Student: The target is a globin, with this sequence: MEREEAVMLLKCHAFSYDDLSHPKMENGFIGSLRPFRGQLIEENFHELMEILRVLAPELARPSLDREVMACLWGITHMARAWAVEPEGMLRSNNLISDEQVALMEQWLNLLSYAIMVLIEGGGEQEAFWEYHQYVQEEKG

The starting minibinder has this sequence: LTEKEKQVIEFAKENLEVSAEQGVTEKDGIEKAKYMLQNLRKAMGVKNYDEVLNELIEIVEELFG

Backbone model:
């Protein structure tokens, strides 16, 4: 995956891309929560983690892309606000199960940890260590 | 309104219709409309923010009321 494609997909997942017909505007990470159709799309989480890996070298640099950071912040902040917080729209309207809330919180913790480590200059091995464990457990 | 602004309104309306069918409250519908507009404002080059927002609020009131 090239950087240009990764940034385009990131914008789609953040519900901020300028082509509204792109499938990941509706079915991307944020778009699939608004409206929530009863299913968390785990492939969106894995794609976000791959996008983050592609962007990892630039996230370790002193100068950061404002738009990339806005997308990463928007994804983690708003998904938690809607799907994890008790007063969030998905929970207050009884649209999301407790099991799905726990899974979304786990994904957001893995994503936000990786972002934090990369920006601090902690390196990809540390940033993705917990995600790699999650993937190994998922496979059994 | 620009063609891009019309696209934003149509896209948002389709999303709001699903939320109304799901029984989402009008308050949450208004919040969703504002957030969708904020996310798309820069990407779609929305110049007439207040007019687009007012149209979305009217759509929410019609669908959720």
């Amino acid at each position: 995956m090239e950087r240009e494609e990764a940034v385009m997909l990131l914008k789609c997942h953040a519900f901020s891309y300028d082509d509204l017909s792109h499938p990941k505007m509706e079915n991307g990470f944020i778009g699939s929560l608004r409206p929530f159709r009863g299913q968390l799309i785990e492939e969106n989480f894995h794609e976000l983690m791959e996008i983050l890996r592609v962007l990892a070298p630039e996230l370790a640099r002193p100068s950061l892309d404002r738009e990339v950071m806005a997308c990463l912040w928007g994804i983690t902040h708003m998904a938690r606000a809607w799907a994890v917080e008790p007063e969030g729209m998905l929970r207050s309207n009884n649209l999301i199960s407790d099991e799905q809330v726990a899974l979304m919180e786990q994904w957001l913790n893995l994503l936000s940890y990786a972002i934090m480590v990369l920006i601090e200059g902690g390196g990809e091995q540390e940033a993705f260590w917990e995600y790699h464990q999650y993937v190994q457990e998922e496979k059994g | 309104l620009t063609e891009k602004e019309k696209q934003v309104i149509e896209f948002a309306k389709e999303n709001l219709e699903v939320s109304a069918e799901q029984g989402v409250t009008e308050k949450d519908g208004i919040e969703k409309a504002k957030y969708m507009l904020q996310n798309l404002r820069k990407a779609m080059g929305v110049k007439n923010y207040d007019e687009v927002l007012n149209e979305l609020i009217e759509i929410v009131e019609e669908l959720f009321g």

Tutor: All structures and effects described here are computed predictions, so real binding may differ.

Student: What does the binder edit M36L do in the first step?

Tutor: It is predicted to be harmless, with no clear gain. In the binder's second helix, leucine keeps methionine's contact with target F15 and adds target R34. Meanwhile, binder N15 and V24 lose touch with target P35 and M89, respectively, so the changes may cancel. The starting design remains the current lead.

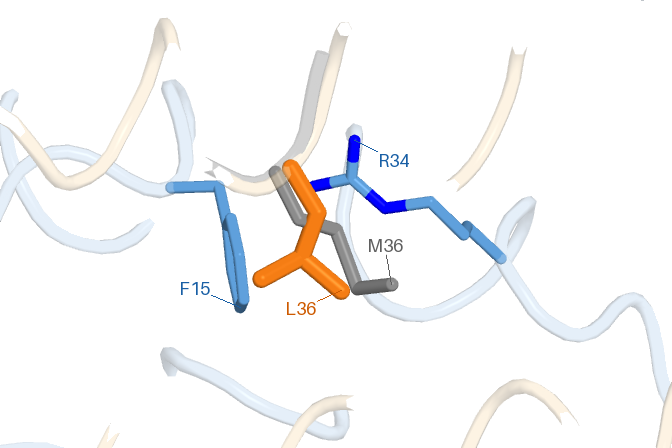
M36L is shown near target F15 and R34, with the old side chain gray, the new one orange and target residues blue. Dashes in these pictures mark polar contacts in a single prediction; a bond that most other predictions lack is treated as absent in the text.

Student: How about N39M, a turn further along that helix?

Tutor: Predicted binding is about the same. Asparagine rests against target F15, and the longer, nonpolar methionine also reaches target I30. That extra contact brings no evident benefit, and the edit is not kept.

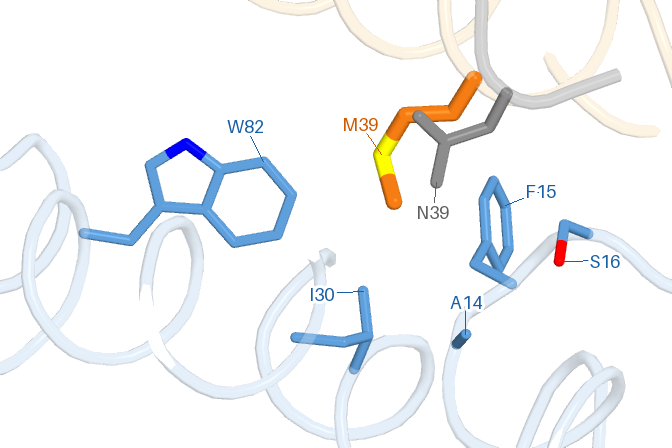
N39M is shown with target A14, F15, S16, I30 and W82.

Student: What happens with Y35N, also in the second helix?

Tutor: This variant is predicted to bind worse. Tyrosine lies against target M78 and W82, whereas asparagine cannot be placed reliably. A short polar amide may give up the ring's packing without supplying anything in return, so the current lead stands.

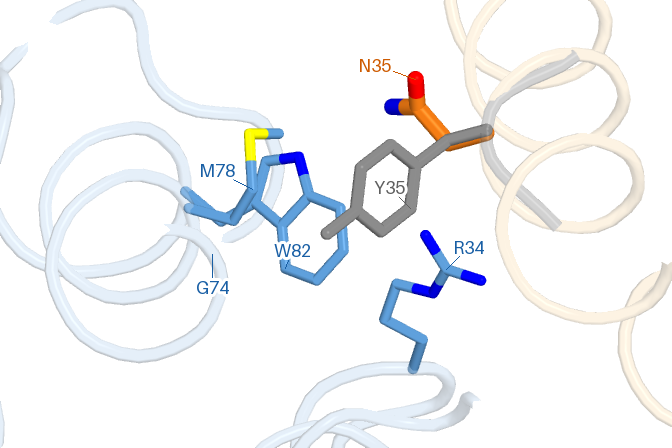
Y35N is laid onto the earlier design's pose, near target R34, M78 and W82.

Student: And A43P, toward the end of that helix?

Tutor: It is predicted to boost binding. Alanine touches target D18, and proline extends this to S16 in the same target loop, although binder N15 and V24 lose their contacts with target P35 and M89. The compact, rigid ring may fit this loop more closely. The A43P design becomes the current lead.

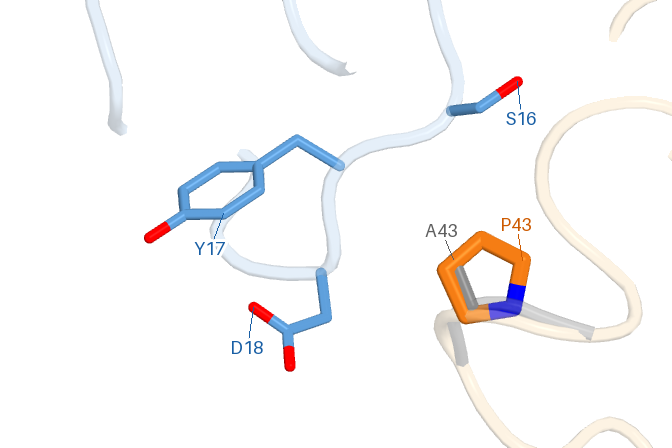
A43P is shown beside target S16, Y17 and D18.

Student: The next step is D28L, early in the second helix. How does it fare?

Tutor: It is expected to be a much weaker binder. Aspartate sits against target M89 and hydrogen-bonds to target N93. Leucine's side chain cannot make that bond, and its placement becomes uncertain. D28 stays.

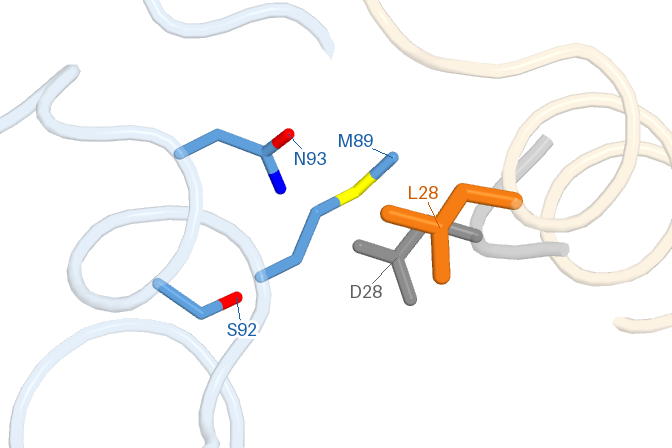
D28L is shown with target M89, S92 and N93.

Student: What about D28I at the same position?

Tutor: That is also predicted to be very harmful, and it is dropped. Isoleucine has no dependable modelled position where aspartate meets target M89 and N93. Both replacements are nonpolar, which suggests that this site needs a hydrogen-bond acceptor for N93, despite the greasy methionine nearby.

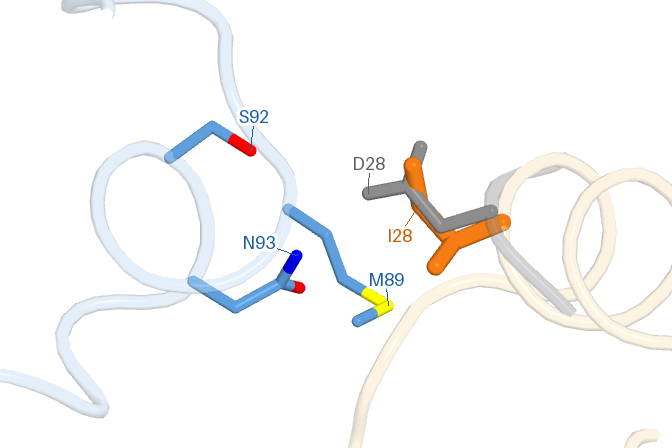
D28I is shown with target M89, S92 and N93.

Student: How does N39P compare with the current lead?

Tutor: It is predicted to diminish binding. Proline still touches target F15, but binder L40 loses target F15 and L20, and binder Y35 loses target R34. In the binder's first helix, K4, V8 and N15 gain contacts with target D18, L20 and P35, respectively. Proline lacks the backbone hydrogen needed within a helix, so it may distort this stretch and shift the binder. N39 is retained.

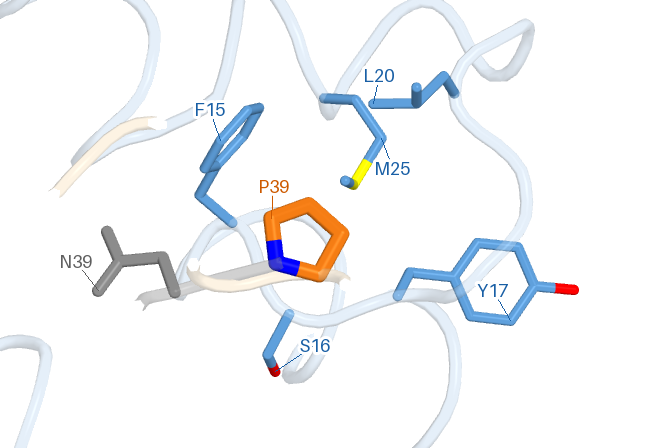
N39P is shown near target F15, S16 and L20, with the old binder laid onto the new pose.

Student: What does the neighbouring edit L40M do?

Tutor: The variant is predicted to bind worse and is set aside. Leucine nestles against target F15 and L20, while the arrangement with methionine is unresolved. Both are hydrophobic, so the difference may lie in methionine's shape and greater flexibility.

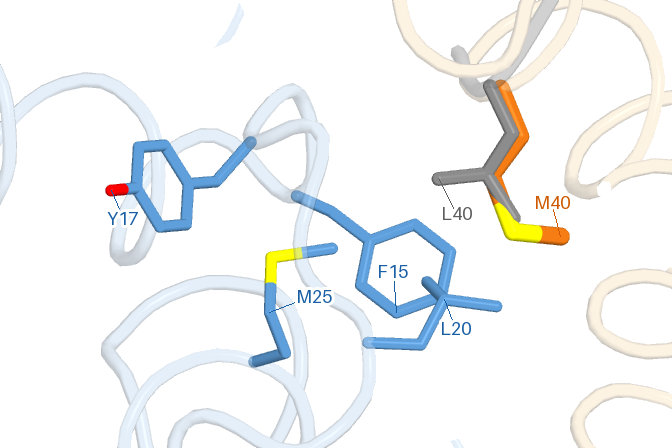
L40M is shown among target F15, Y17, L20 and M25.

Student: And if the edit is N39Y?

Tutor: It is predicted to be harmful, so the current lead holds. Tyrosine keeps target F15 and adds target M78. Binder K32 gains a backbone hydrogen bond to target R34 and contact with target M89, while binder Y35 loses R34. These changes do not readily explain the result.

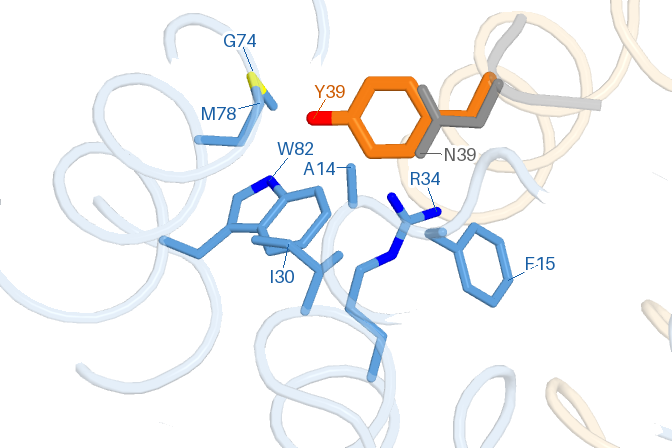
N39Y is shown with target residues including F15, R34, M78 and W82.

Student: What about Q22F, in the binder's first helix?

Tutor: A weaker binder is expected. Glutamine hydrogen-bonds to the backbone of target F36 and leans on target L95, whereas phenylalanine cannot be positioned with confidence. Its ring has no equivalent donor, so a polar anchor is probably lost. Q22 stays.

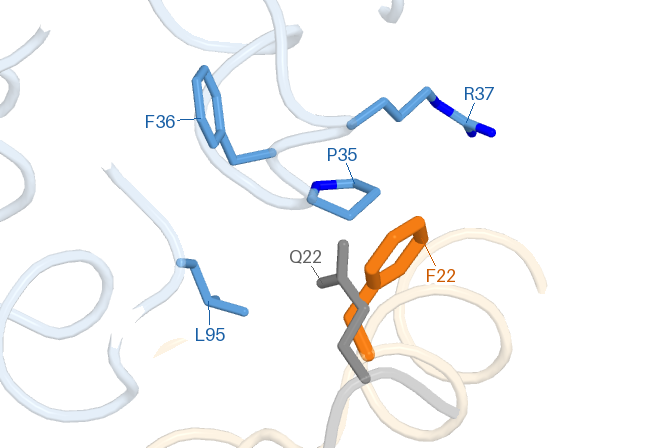
Q22F is shown near target P35, F36, R37 and L95.

Student: How does the step with Y35S turn out?

Tutor: This design is predicted to bind far better. In the current lead, tyrosine lies against target R34, M78 and W82. Serine keeps W82 and hydrogen-bonds to R34. Binder N39 also gains a hydrogen bond to R34 and contact with M78, and binder K32 reaches target M89.

Shrinking the side chain seems insufficient, given the Y35N result on the starting design. Serine's small hydroxyl may suit R34 while letting its neighbours approach. Y35S joins A43P in the current lead.

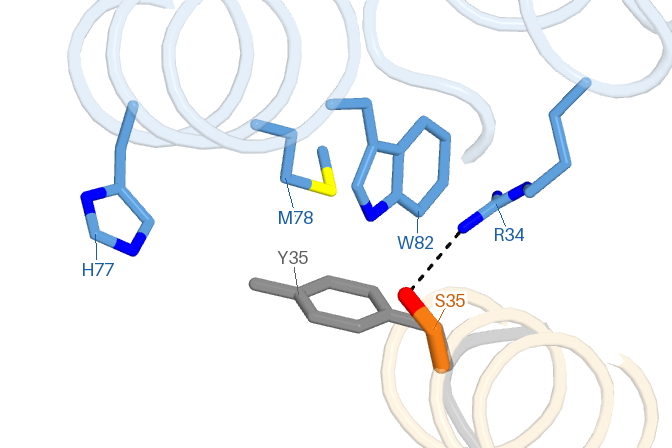
Y35S is shown with target R34, H77, M78 and W82.

Student: What follows from M44G, at the end of the second helix?

Tutor: It is predicted to diminish binding. Methionine covers target D18 and L20, while glycine, with no side chain, makes no lasting contact. Binder N15 and M36 also lose contacts with target R34, and binder N39 loses target M78. A new salt bridge from binder K42 to target E67 and packing of binder V8 against target L20 apparently cannot compensate. M44 is kept.

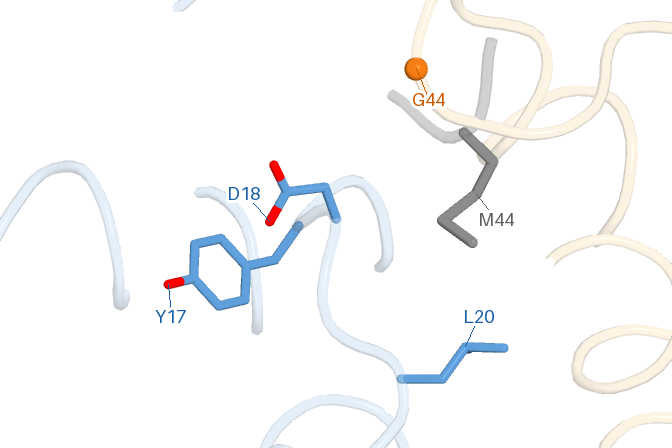
M44G is shown beside target Y17, D18 and L20.

Student: And Q7S, in the first helix?

Tutor: Binding is predicted to be essentially unchanged. Glutamine and serine both only graze target L20, so this position probably contributes little. The edit is not carried forward.

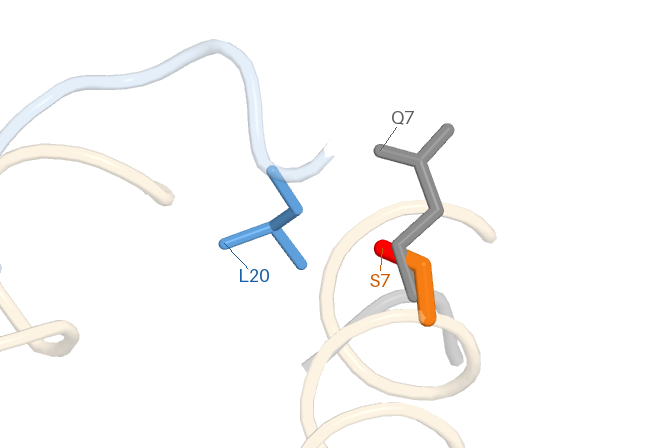
Q7S is shown near target L20.

Student: What does V24M do in the loop between those helices?

Tutor: It is predicted to be harmless, but no real help. Valine touches target N93, and methionine reaches target M89 as well. The cost of ordering a flexible side chain may offset the added packing. The current lead keeps valine.

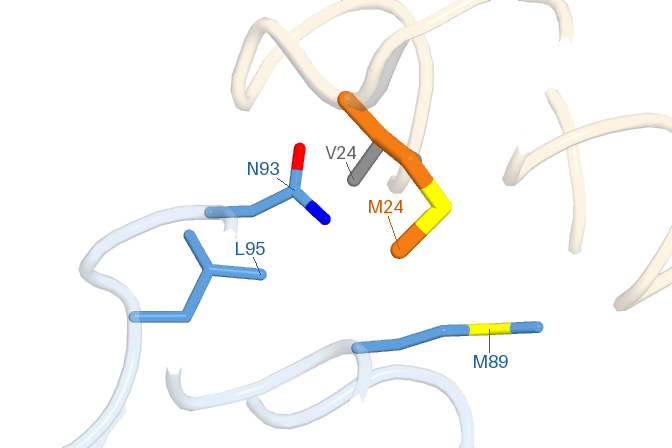
V24M is shown with target M89, N93 and L95.

Student: How about M36R?

Tutor: It is expected to be an about equally strong binder. Like methionine, arginine lies against target F15 and R34. It adds a hydrogen bond to R34's backbone, but brings positive charges close together, and binder N15 loses its own bond to that backbone. These effects may balance, and M36 stays.

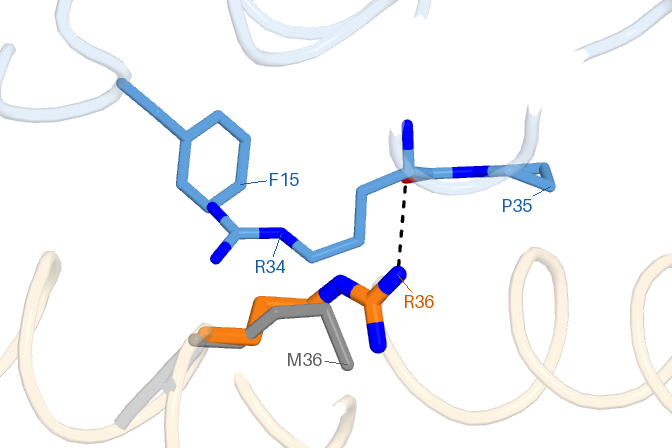
M36R is shown near target F15, R34 and P35.

Student: What is the outcome of K32M, in the second helix?

Tutor: It is predicted to boost binding greatly. Lysine contacts target R34 and M89, and methionine adds target P35 and W82. An uncharged chain plausibly suits this largely nonpolar patch and avoids placing a positive charge beside R34.

Elsewhere, binder V24 meets target M89, binder S35 settles against R34, and binder N39 gains a backbone hydrogen bond to target S16. Binder N15 loses its bond to R34's backbone, and binder L40 loses target L20. K32M is carried into the current lead.

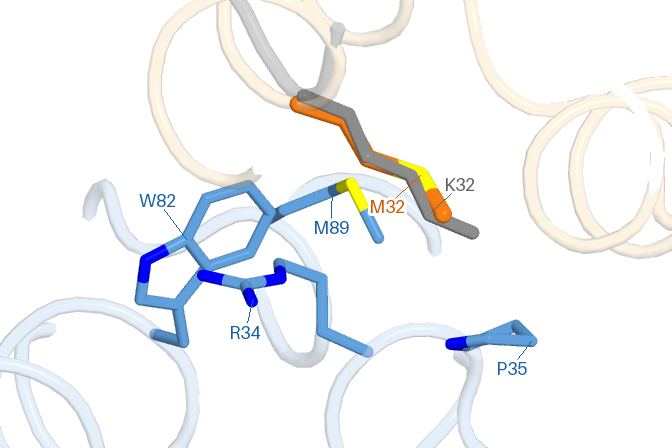
K32M is shown among target R34, P35, W82 and M89.

Student: And L40F, on that design?

Tutor: It is predicted to bind about as well. Leucine now touches only target F15, while phenylalanine also reaches target L20 and M25. However, binder S35 and M36 no longer pack against target R34, so the ring may simply trade contacts. The current lead is unchanged.

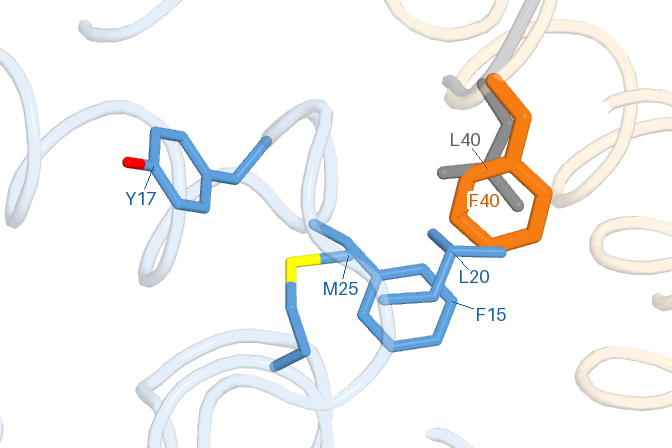
L40F is shown with target F15, Y17, L20 and M25.

Student: Which design comes out best overall?

Tutor: The one combining K32M, Y35S and A43P. It is predicted to bind far better than the start, and its interface is modelled with confidence.

Its sequence is: LTEKEKQVIEFAKENLEVSAEQGVTEKDGIEMAKSMLQNLRKPMGVKNYDEVLNELIEIVEELFG

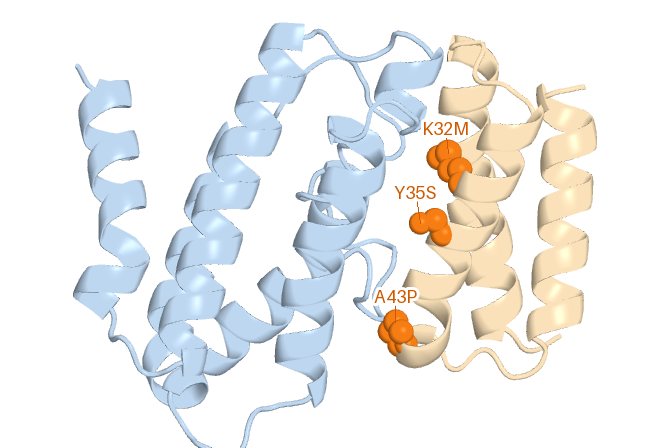
The whole final complex is shown with the target pale blue, the binder pale orange and the side chains that differ from the start as orange spheres.

Student: So what does this target want from a binder?

Tutor: The predictions favor polar anchors combined with closely fitted nonpolar packing. Binder Q22 supplies a hydrogen bond to the backbone of target F36, while binder D28 and the backbone of T25 bond to target N93. Around target R34 and W82, the largest predicted gains come from uncharged methionine at binder position 32 and a small hydroxyl at 35, with binder N39 also bonding to R34.

Along the target loop from F15 to L20, they favor proline at binder position 43, methionine at 44, and leucine or phenylalanine at 40. Binder F11, N15 and V18 add packing, though no edit tests them, and positions 7, 24 and 36 tolerate the replacements tried.

They disfavor swapping binder Q22 or D28 for hydrophobic residues, as well as asparagine at 35, proline or tyrosine at 39, methionine at 40 and glycine at 44. Extra contacts alone often bring no predicted benefit, so a side chain's size, charge and hydrogen bonding need to suit the patch it faces.